# Designing a minibinder against a TusA-related sulfurtransferase

The target is a TusA-related sulfurtransferase from Bacillota, possibly one domain of it, and the binder is a 92-residue minibinder.

Target sequence: MKTVDCLGDMCPIPIIKTRKALKKTEPGETIKVITDHSCVLEAIKSNFKKCNITHEEVINGIWEISITKN
Starting binder sequence: GNESLLPNSPAGVRMMRRMTLEWMRKRNKNVLEYAKKSKKARPYVKKILKIIKKVDAAEGASLAEILKIEAELKKVMLEVIEIAKAEKRAAQ

The two are predicted to dock like this:
């Protein structure tokens, strides 16, 4: 399982990093994206609609976004 | 024209510097607060405080130097985040 560090990153950087990580990801495999910018979740949902996407606020103001490639 | 707000202009660099420091401070505060409350994460408090002091001392530092300190802090913060995830799962 791969974690993509997007702490401090503004759009579009998290999308670029996520796309790069997903290229190396097998179908059914999950990657995690860590972000402290709340807009990143909607941006990921918009850009990767074919993936199953869940999220969790792990610490105040810090989110983990789980993306499963189909 | 008025190019002072372009990313590579002196004003643009100052603005990027200020924004980066503001985000670092907000995130540092939240991670530190968690680390103080968690028995497993508490050993990281001293390390986080040491790096925060580097950020405070870097008021006159270049953006590149500030981002180097941020990278050091990110490593510690990712470890605290993993502890927080495990503690959340244990608590249901």
């Amino acid at each position: 399982m791969k974690t993509v560090d997007c702490l401090g990153d503004m759009c579009p950087i998290p999308i670029i990093k996520t796309r790069k990580a997903l290229k190396k990801t097998e179908p059914g495999e999950t990657i995690k994206v860590i972000t402290d910018h709340s807009c990143v979740l909607e941006a990921i949902k918009s850009n990767f609609k074919k993936c199953n996407i869940t999220h969790e606020e792990v610490i105040n103001g810090i989110w983990e976004i789980s993306i499963t490639k189909n | 024209g008025n190019e002072s707000l372009l990313p590579n202009s002196p004003a643009g660099v100052r603005m990027m510097r200020r924004m980066t420091l503001e985000w670092m401070r907000k995130r540092n505060k939240n991670v530190l607060e968690y680390a103080k409350k968690s028995k497993k994460a508490r050993p990281y408090v001293k390390k986080i405080l040491k790096i925060i002091k580097k950020v405070d001392a870097a008021e006159g530092a270049s953006l590149a130097e500030i981002l180097k300190i941020e990278a050091e802090l990110k490593k510690v913060m990712l470890e605290v985040i993993e502890i927080a995830k495990a503690e959340k799962r244990a608590a249901q």

Every structure and every gain, loss or tie described here is a computational estimate, not a measurement.

## Helix 1 at W23, and helix 3 from K74 to K85

Q: Would you expect W23F to help this binder engage the target?

A: No, predicted engagement seems unaffected, and the parent stays as it is. W23 sits on the binder's helix 1, where its large aromatic side chain rests against the target's H37. F23 is smaller but still aromatic, and it keeps that contact in the model. The shared aromatic character probably explains why so little changes.

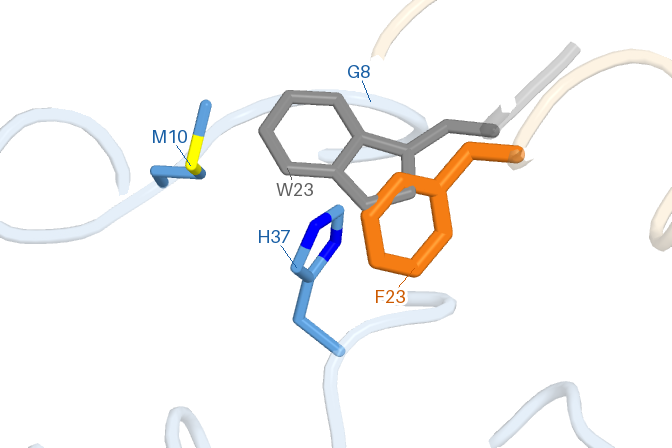
Close-up of W23F, with the old side chain in gray, the new one in orange and the target's G8, M10 and H37 in blue. These views use one predicted model apiece and draw its polar contacts as dashes; the discussion ignores those that don't recur across predictions.

Q: Verdict on L78I?

A: Neutral, by prediction; the parent is kept. L78 is on the binder's helix 3 and packs against the target's D5, L7 and I34. I78 is equally greasy but branched closer to the backbone, and in the model it retains only a slight touch on D5. The contacts suggest a loss that the ranking doesn't show, so they don't explain this result.

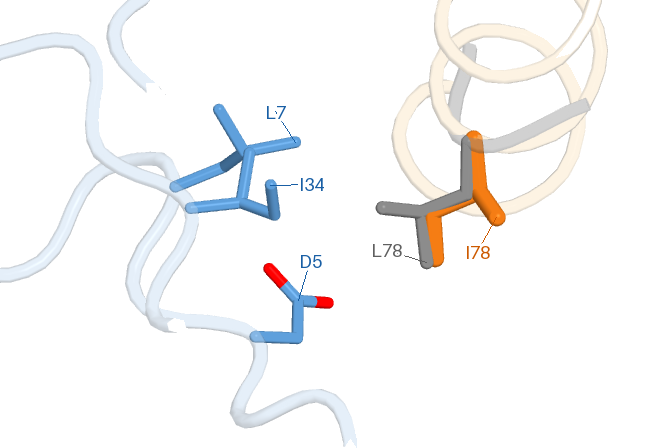
Close-up of L78I beside the target's D5, L7 and I34.

Q: Could K85Y boost the avidity of the binder for the target?

A: No, predicted binding likely stays level, and the mutation is not carried forward. On helix 3, the binder's K85 packs on the target's V58 and E64 and forms a salt bridge with E64. Y85 gives up that charge pairing but lies against E56, V58 and E64, while the binder's E82 gains a hydrogen bond to the target's T3. The broader aromatic contact may offset the lost salt bridge.

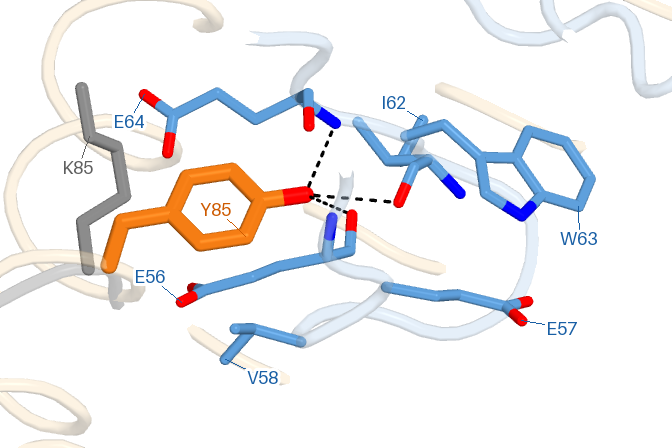
Close-up of K85Y near the target's E56, V58 and E64, with E57, I62 and W63 also drawn.

Q: When you have a moment, I would like to know how the K74R variant compares with the parent in its predicted affinity for the target.

A: It matches the parent closely, so the parent remains. K74, on the binder's helix 3, packs on the target's L7 and hydrogen-bonds to the backbone there. R74 keeps both contacts, adds packing and a salt bridge with the target's D5, and also comes near the target's K17, which carries the same charge. That repulsion may cancel part of what the new salt bridge offers.

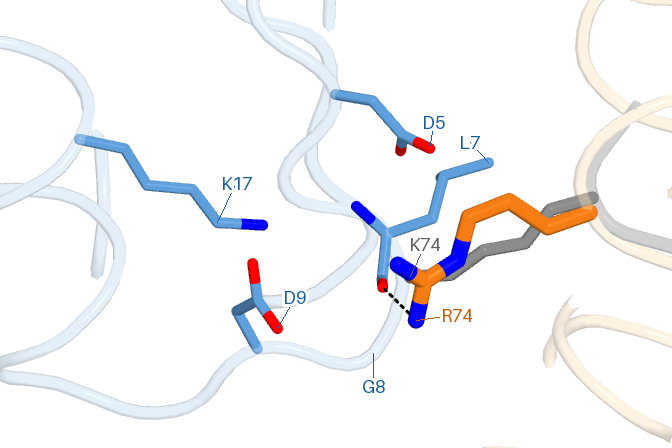
Close-up of K74R among the target's D5, L7, G8, D9 and K17.

## R89, the N-terminal loop, and the middle of helix 3

Q: Would you expect R89S to help this binder engage the target?

A: No, engagement is predicted to be about the same, and the parent stands. R89 lies toward the end of the binder's helix 3, close to the target's K32, a pairing of two positive charges. S89 removes that clash but makes no steady contact of its own. Elsewhere, the binder's K74 gains a salt bridge with the target's D5, while K88 loses its hydrogen bond to the backbone of E57. Relief of the like charges is apparently worth little here.

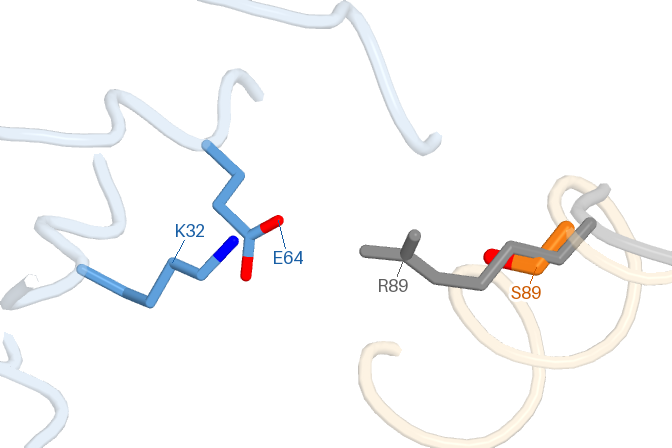
Close-up of R89S with the target's K32 and E64.

Q: Verdict on L6S?

A: Neutral, as modelled, with no change to the parent. L6 is in the binder's N-terminal loop and has no steady contact with the target. S6 has none either. Swapping a greasy side chain for a small polar one probably matters little where neither meets the target.

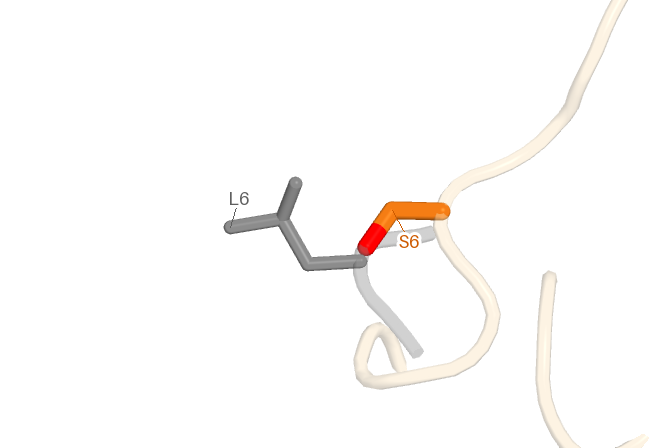
Close-up of L6S, with no target residue close enough to be drawn.

Q: Could W23M boost the avidity of the binder for the target?

A: No, predicted binding likely stays level, and W23 is retained. This returns to the helix 1 position beside the target's H37. M23 is flexible and not aromatic, yet it still packs on H37 in the model. With phenylalanine also tolerated, the parent seems not to depend on an aromatic ring at this position.

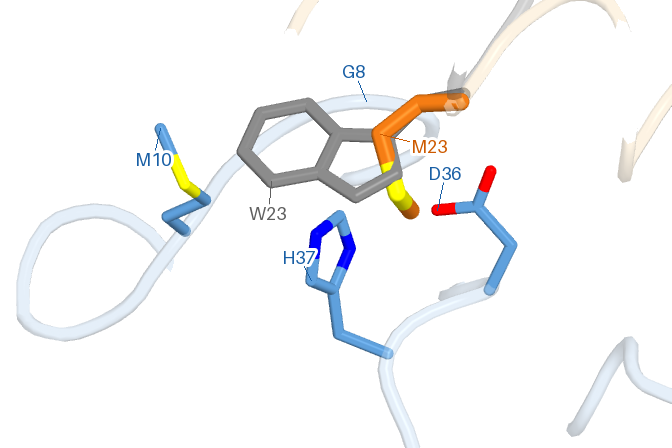
Close-up of W23M near the target's G8, M10, D36 and H37.

Q: When you have a moment, I would like to know how the I81P variant compares with the parent in its predicted affinity for the target.

A: It falls far short of the parent, and the mutation is dropped. I81 sits within the binder's helix 3 and packs on the target's I62. P81 has no reliably predicted placement, so its contacts can't be read. Proline lacks the backbone hydrogen that a helix normally uses for its internal bonding, so the likely trouble is a disturbed helix 3, the helix that carries much of the interface.

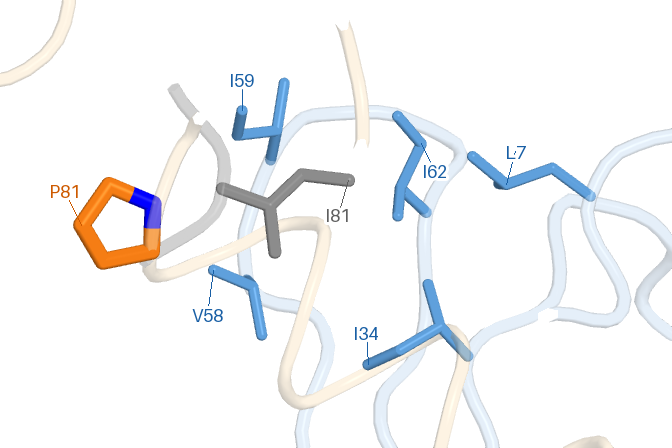
Close-up of I81P, laid onto the earlier design's pose, with the target's L7, I34, V58, I59 and I62.

Q: Would you expect A84K to help this binder engage the target?

A: No, predicted engagement seems unaffected, and the parent is unchanged. A84 is on helix 3, a small side chain packed on the target's I59. K84 reaches further, packing on V58 and I59 and hydrogen-bonding to the backbone of V58. The rest of the interface shifts too: the binder's W23 leaves H37 for L7, G8 and a hydrogen bond to D36, while N30 and K88 lose their hydrogen bonds to the backbones of N60 and E57. These gains and losses may roughly balance.

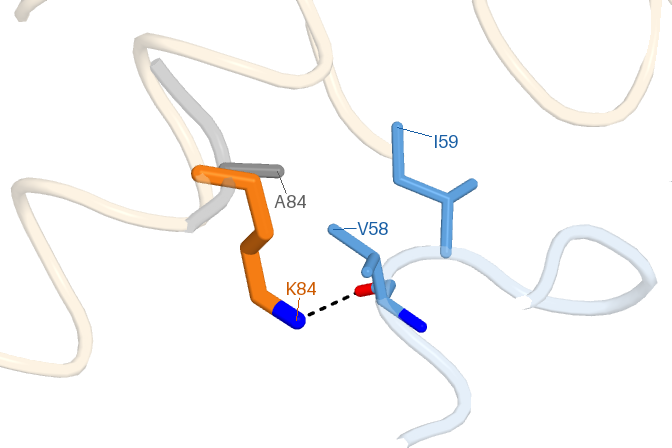
Close-up of A84K against the target's V58 and I59.

## W23 and R89 again, then V31 and M19

Q: Verdict on W23N?

A: Neutral, again only by prediction, and the parent keeps its tryptophan. In the parent, the binder's W23 packs on the target's H37. N23 is small and polar, and it replaces that packing with a hydrogen bond to H37. A polar contact may serve about as well as a greasy one beside histidine, which can take part in both.

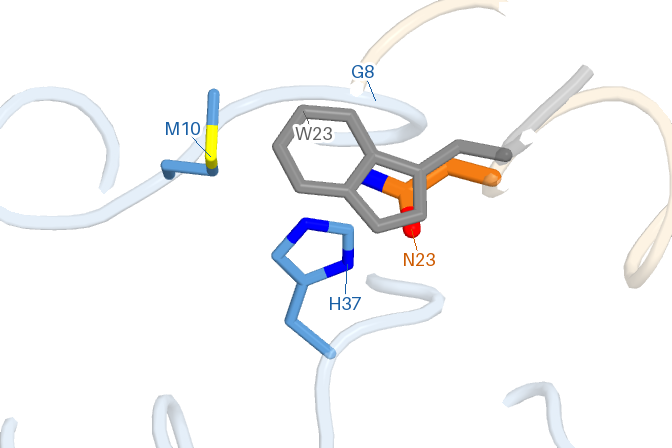
Close-up of W23N near the target's G8, M10 and H37.

Q: Could R89Y boost the avidity of the binder for the target?

A: No, binding is predicted to stay level, and the parent carries on. The binder's R89 sits near the like-charged K32 of the target. Y89 takes the positive charge away but finds no steady contact, despite its size. As with serine, K74 gains a salt bridge with the target's D5 and K88 loses its hydrogen bond to the backbone of E57. An aromatic ring seems to have little to hold at this end of helix 3.

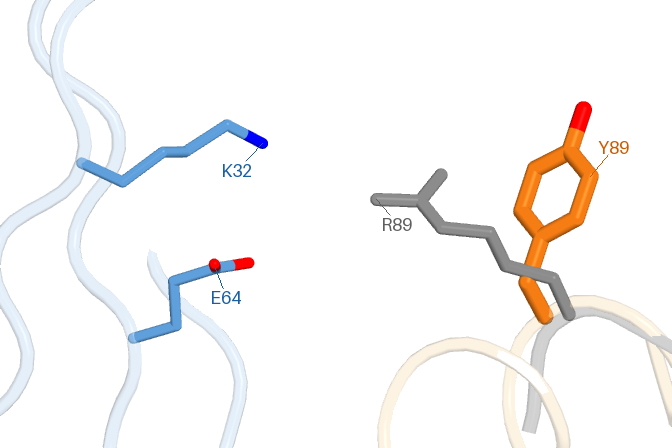
Close-up of R89Y with the target's K32 and E64.

Q: When you have a moment, I would like to know how the R89I variant compares with the parent in its predicted affinity for the target.

A: It matches the parent closely, so R89 stays. I89 is greasy and uncharged, which removes the like-charge approach to the target's K32, but it too makes no steady contact. Polar, aromatic and aliphatic replacements all rank alike here, which suggests that the position has little influence on the modelled interface.

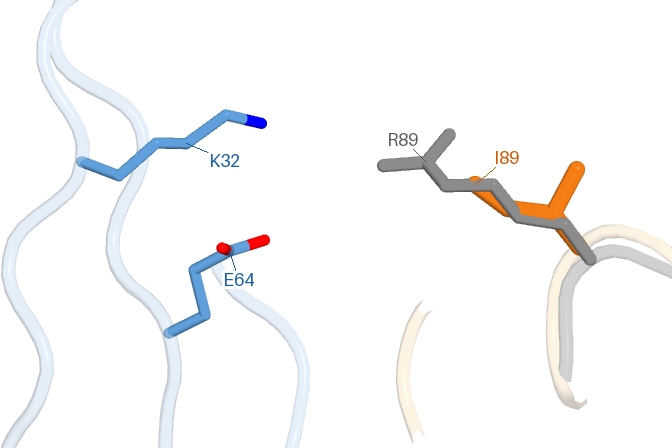
Close-up of R89I with the target's K32 and E64.

Q: Would you expect V31K to help this binder engage the target?

A: No, it should hinder engagement, according to the prediction, and the mutation is set aside. V31 is on the binder's helix 1, where it makes only slight contact with the target's I62. K31 has no dependable modelled position, so its new contacts are unknown. A plausible reason is that a long, charged side chain suits this greasy spot poorly.

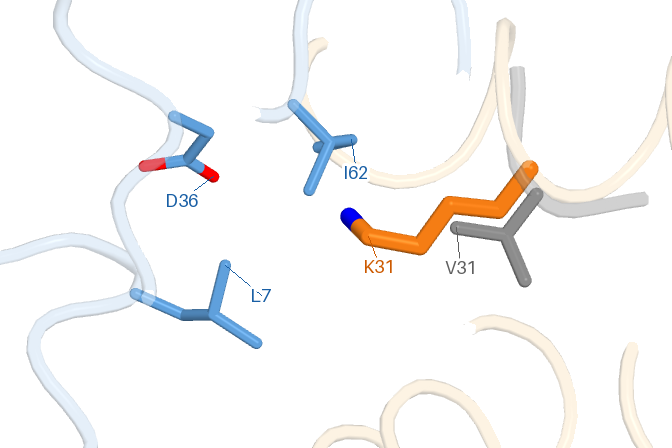
Close-up of V31K with the target's L7, D36 and I62.

Q: Verdict on M19L?

A: Neutral in the predictions, and the parent is retained. M19 lies early in the binder's helix 1 and grazes the target's M10. L19 does the same. The two side chains are similar in size and both are greasy, so a near tie is unsurprising at such a light contact.

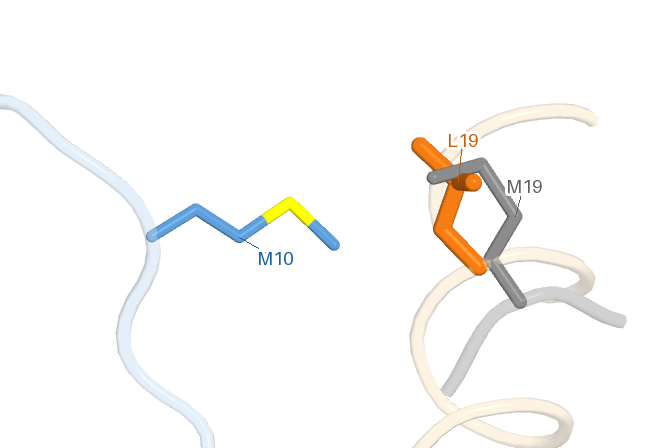
Close-up of M19L beside the target's M10.

## R27 and K29 on helix 1, then L78 and V80 on helix 3

Q: Could R27K boost the avidity of the binder for the target?

A: Yes, it likely boosts binding, with a large predicted gain, and the variant becomes the new parent. R27 is on helix 1, packed on the target's D36 and joined to it by a salt bridge. K27 keeps the positive charge but only grazes D36 in this model. Meanwhile the binder's W23 moves from H37 onto L7 and G8 and hydrogen-bonds to D36. The shorter reach of lysine may make room for that move, but A84K shows the same shift in W23 without a gain, so the contacts don't fully explain the improvement.

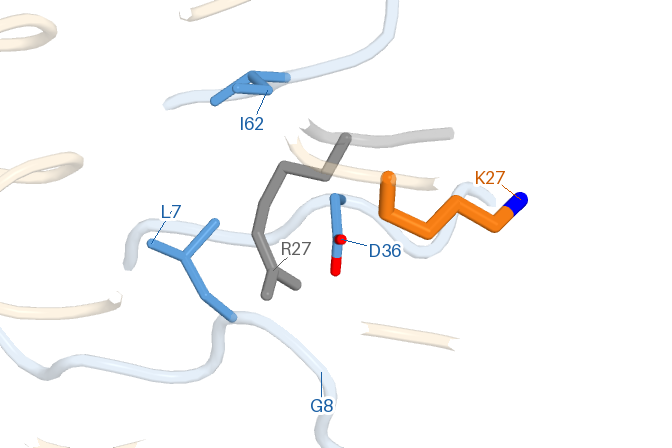
Close-up of R27K with the target's L7, G8, D36 and I62.

Q: When you have a moment, I would like to know how the K29A variant compares with the parent in its predicted affinity for the target.

A: It falls short of the parent, which now carries K27, and A29 is not kept. K29 is on helix 1 and has no steady target contact, and neither does A29. The changes lie elsewhere: K27 regains packing and a salt bridge with the target's D36, and K74 pairs with D5, but N30 loses its contacts with N60 and I81 loses its packing on L7. Losing N30's hold may contribute, though the mixed contacts don't settle the cause.

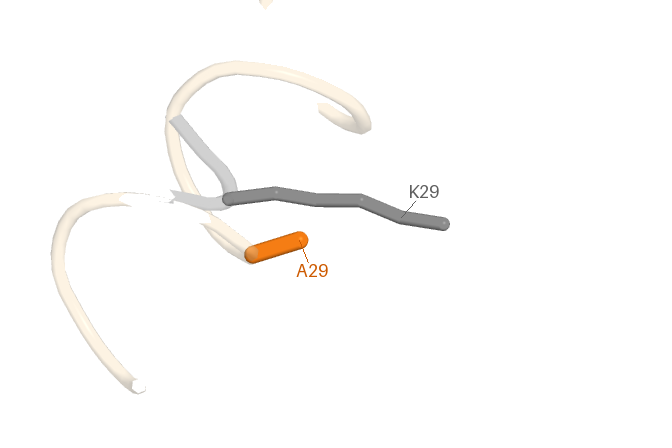
Close-up of K29A, with no target residue close enough to be drawn.

Q: Would you expect L78F to help this binder engage the target?

A: Yes, it should help, by prediction, and F78 joins K27 in the new parent. The binder's L78 packs on the target's D5, L7 and I34, and F78 meets the same three residues with a larger aromatic surface, which is a likely source of the gain. K74 also gains a salt bridge with D5 and moves away from the like-charged K17, while M77 and I81 lose their packing on L7.

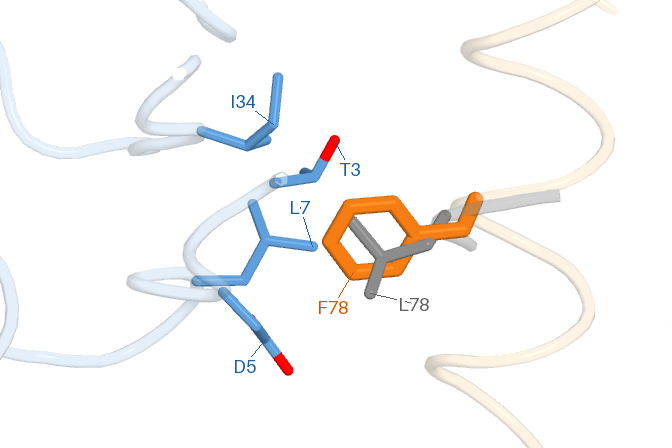
Close-up of L78F against the target's T3, D5, L7 and I34.

Q: Verdict on V80L?

A: Beneficial, as predicted, and L80 is carried forward with K27 and F78. V80 is on helix 3 and makes slight contact with the target's I59, as does the somewhat larger L80. The clearer changes are elsewhere: the binder's L5 packs on the target's I13, K27 forms a salt bridge with D36 and M77 packs on L7, while K88 loses its salt bridge with E56. The added greasy contacts may help, but L80's own contact doesn't explain the gain.

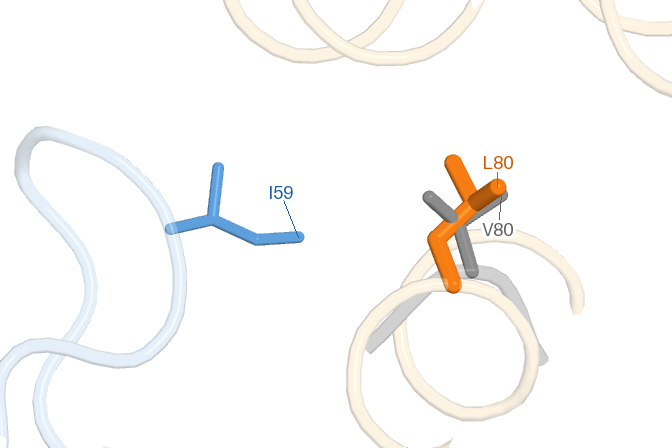
Close-up of V80L beside the target's I59.

The best design overall combines R27K, L78F and V80L, and it is predicted to be far better than the starting binder.

Final binder sequence: GNESLLPNSPAGVRMMRRMTLEWMRKKNKNVLEYAKKSKKARPYVKKILKIIKKVDAAEGASLAEILKIEAELKKVMFELIEIAKAEKRAAQ

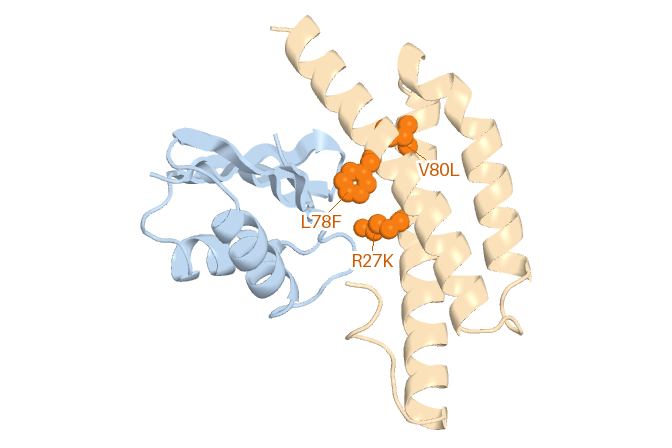
The whole final complex, with the target in pale blue, the binder in pale orange and the side chains that differ from the start as orange spheres.

## What this target wants from a binder

The predictions favor a binder that presents two helices, with greasy side chains at the centre and positive charges facing the target's acidic residues.

On helix 3, position 78 is the clearest greasy site. Phenylalanine is favored over leucine against the target's D5, L7 and I34, while isoleucine merely ties with leucine. Leucine is favored over valine at position 80, although its direct contact is slight. I81 packs on the target's V58 and I62 in the final model, and proline there is best avoided.

On helix 1, lysine is strongly favored over arginine at position 27, near the target's D36. Both carry a positive charge, so charge alone can't be the reason. N30 reaches the backbone of N60 and Y34 packs on I59, but neither was varied, so their importance is only inferred. Lysine is disfavored at position 31, and alanine at position 29, even though K29 itself touches nothing on the target.

Positive side chains also suit the target's acidic patches: K74 pairs with D5 and K85 with E64 in the final model. Yet K74R and K85Y both tie with the parent, so neither exact side chain looks essential. Position 84 tolerates lysine as well as alanine.

Positions 6, 19 and 89 appear permissive for the changes tried. So does position 23, but those trials come before R27K. In the final model W23 packs on L7, G8 and D36 instead of H37, so its earlier tolerance may no longer hold.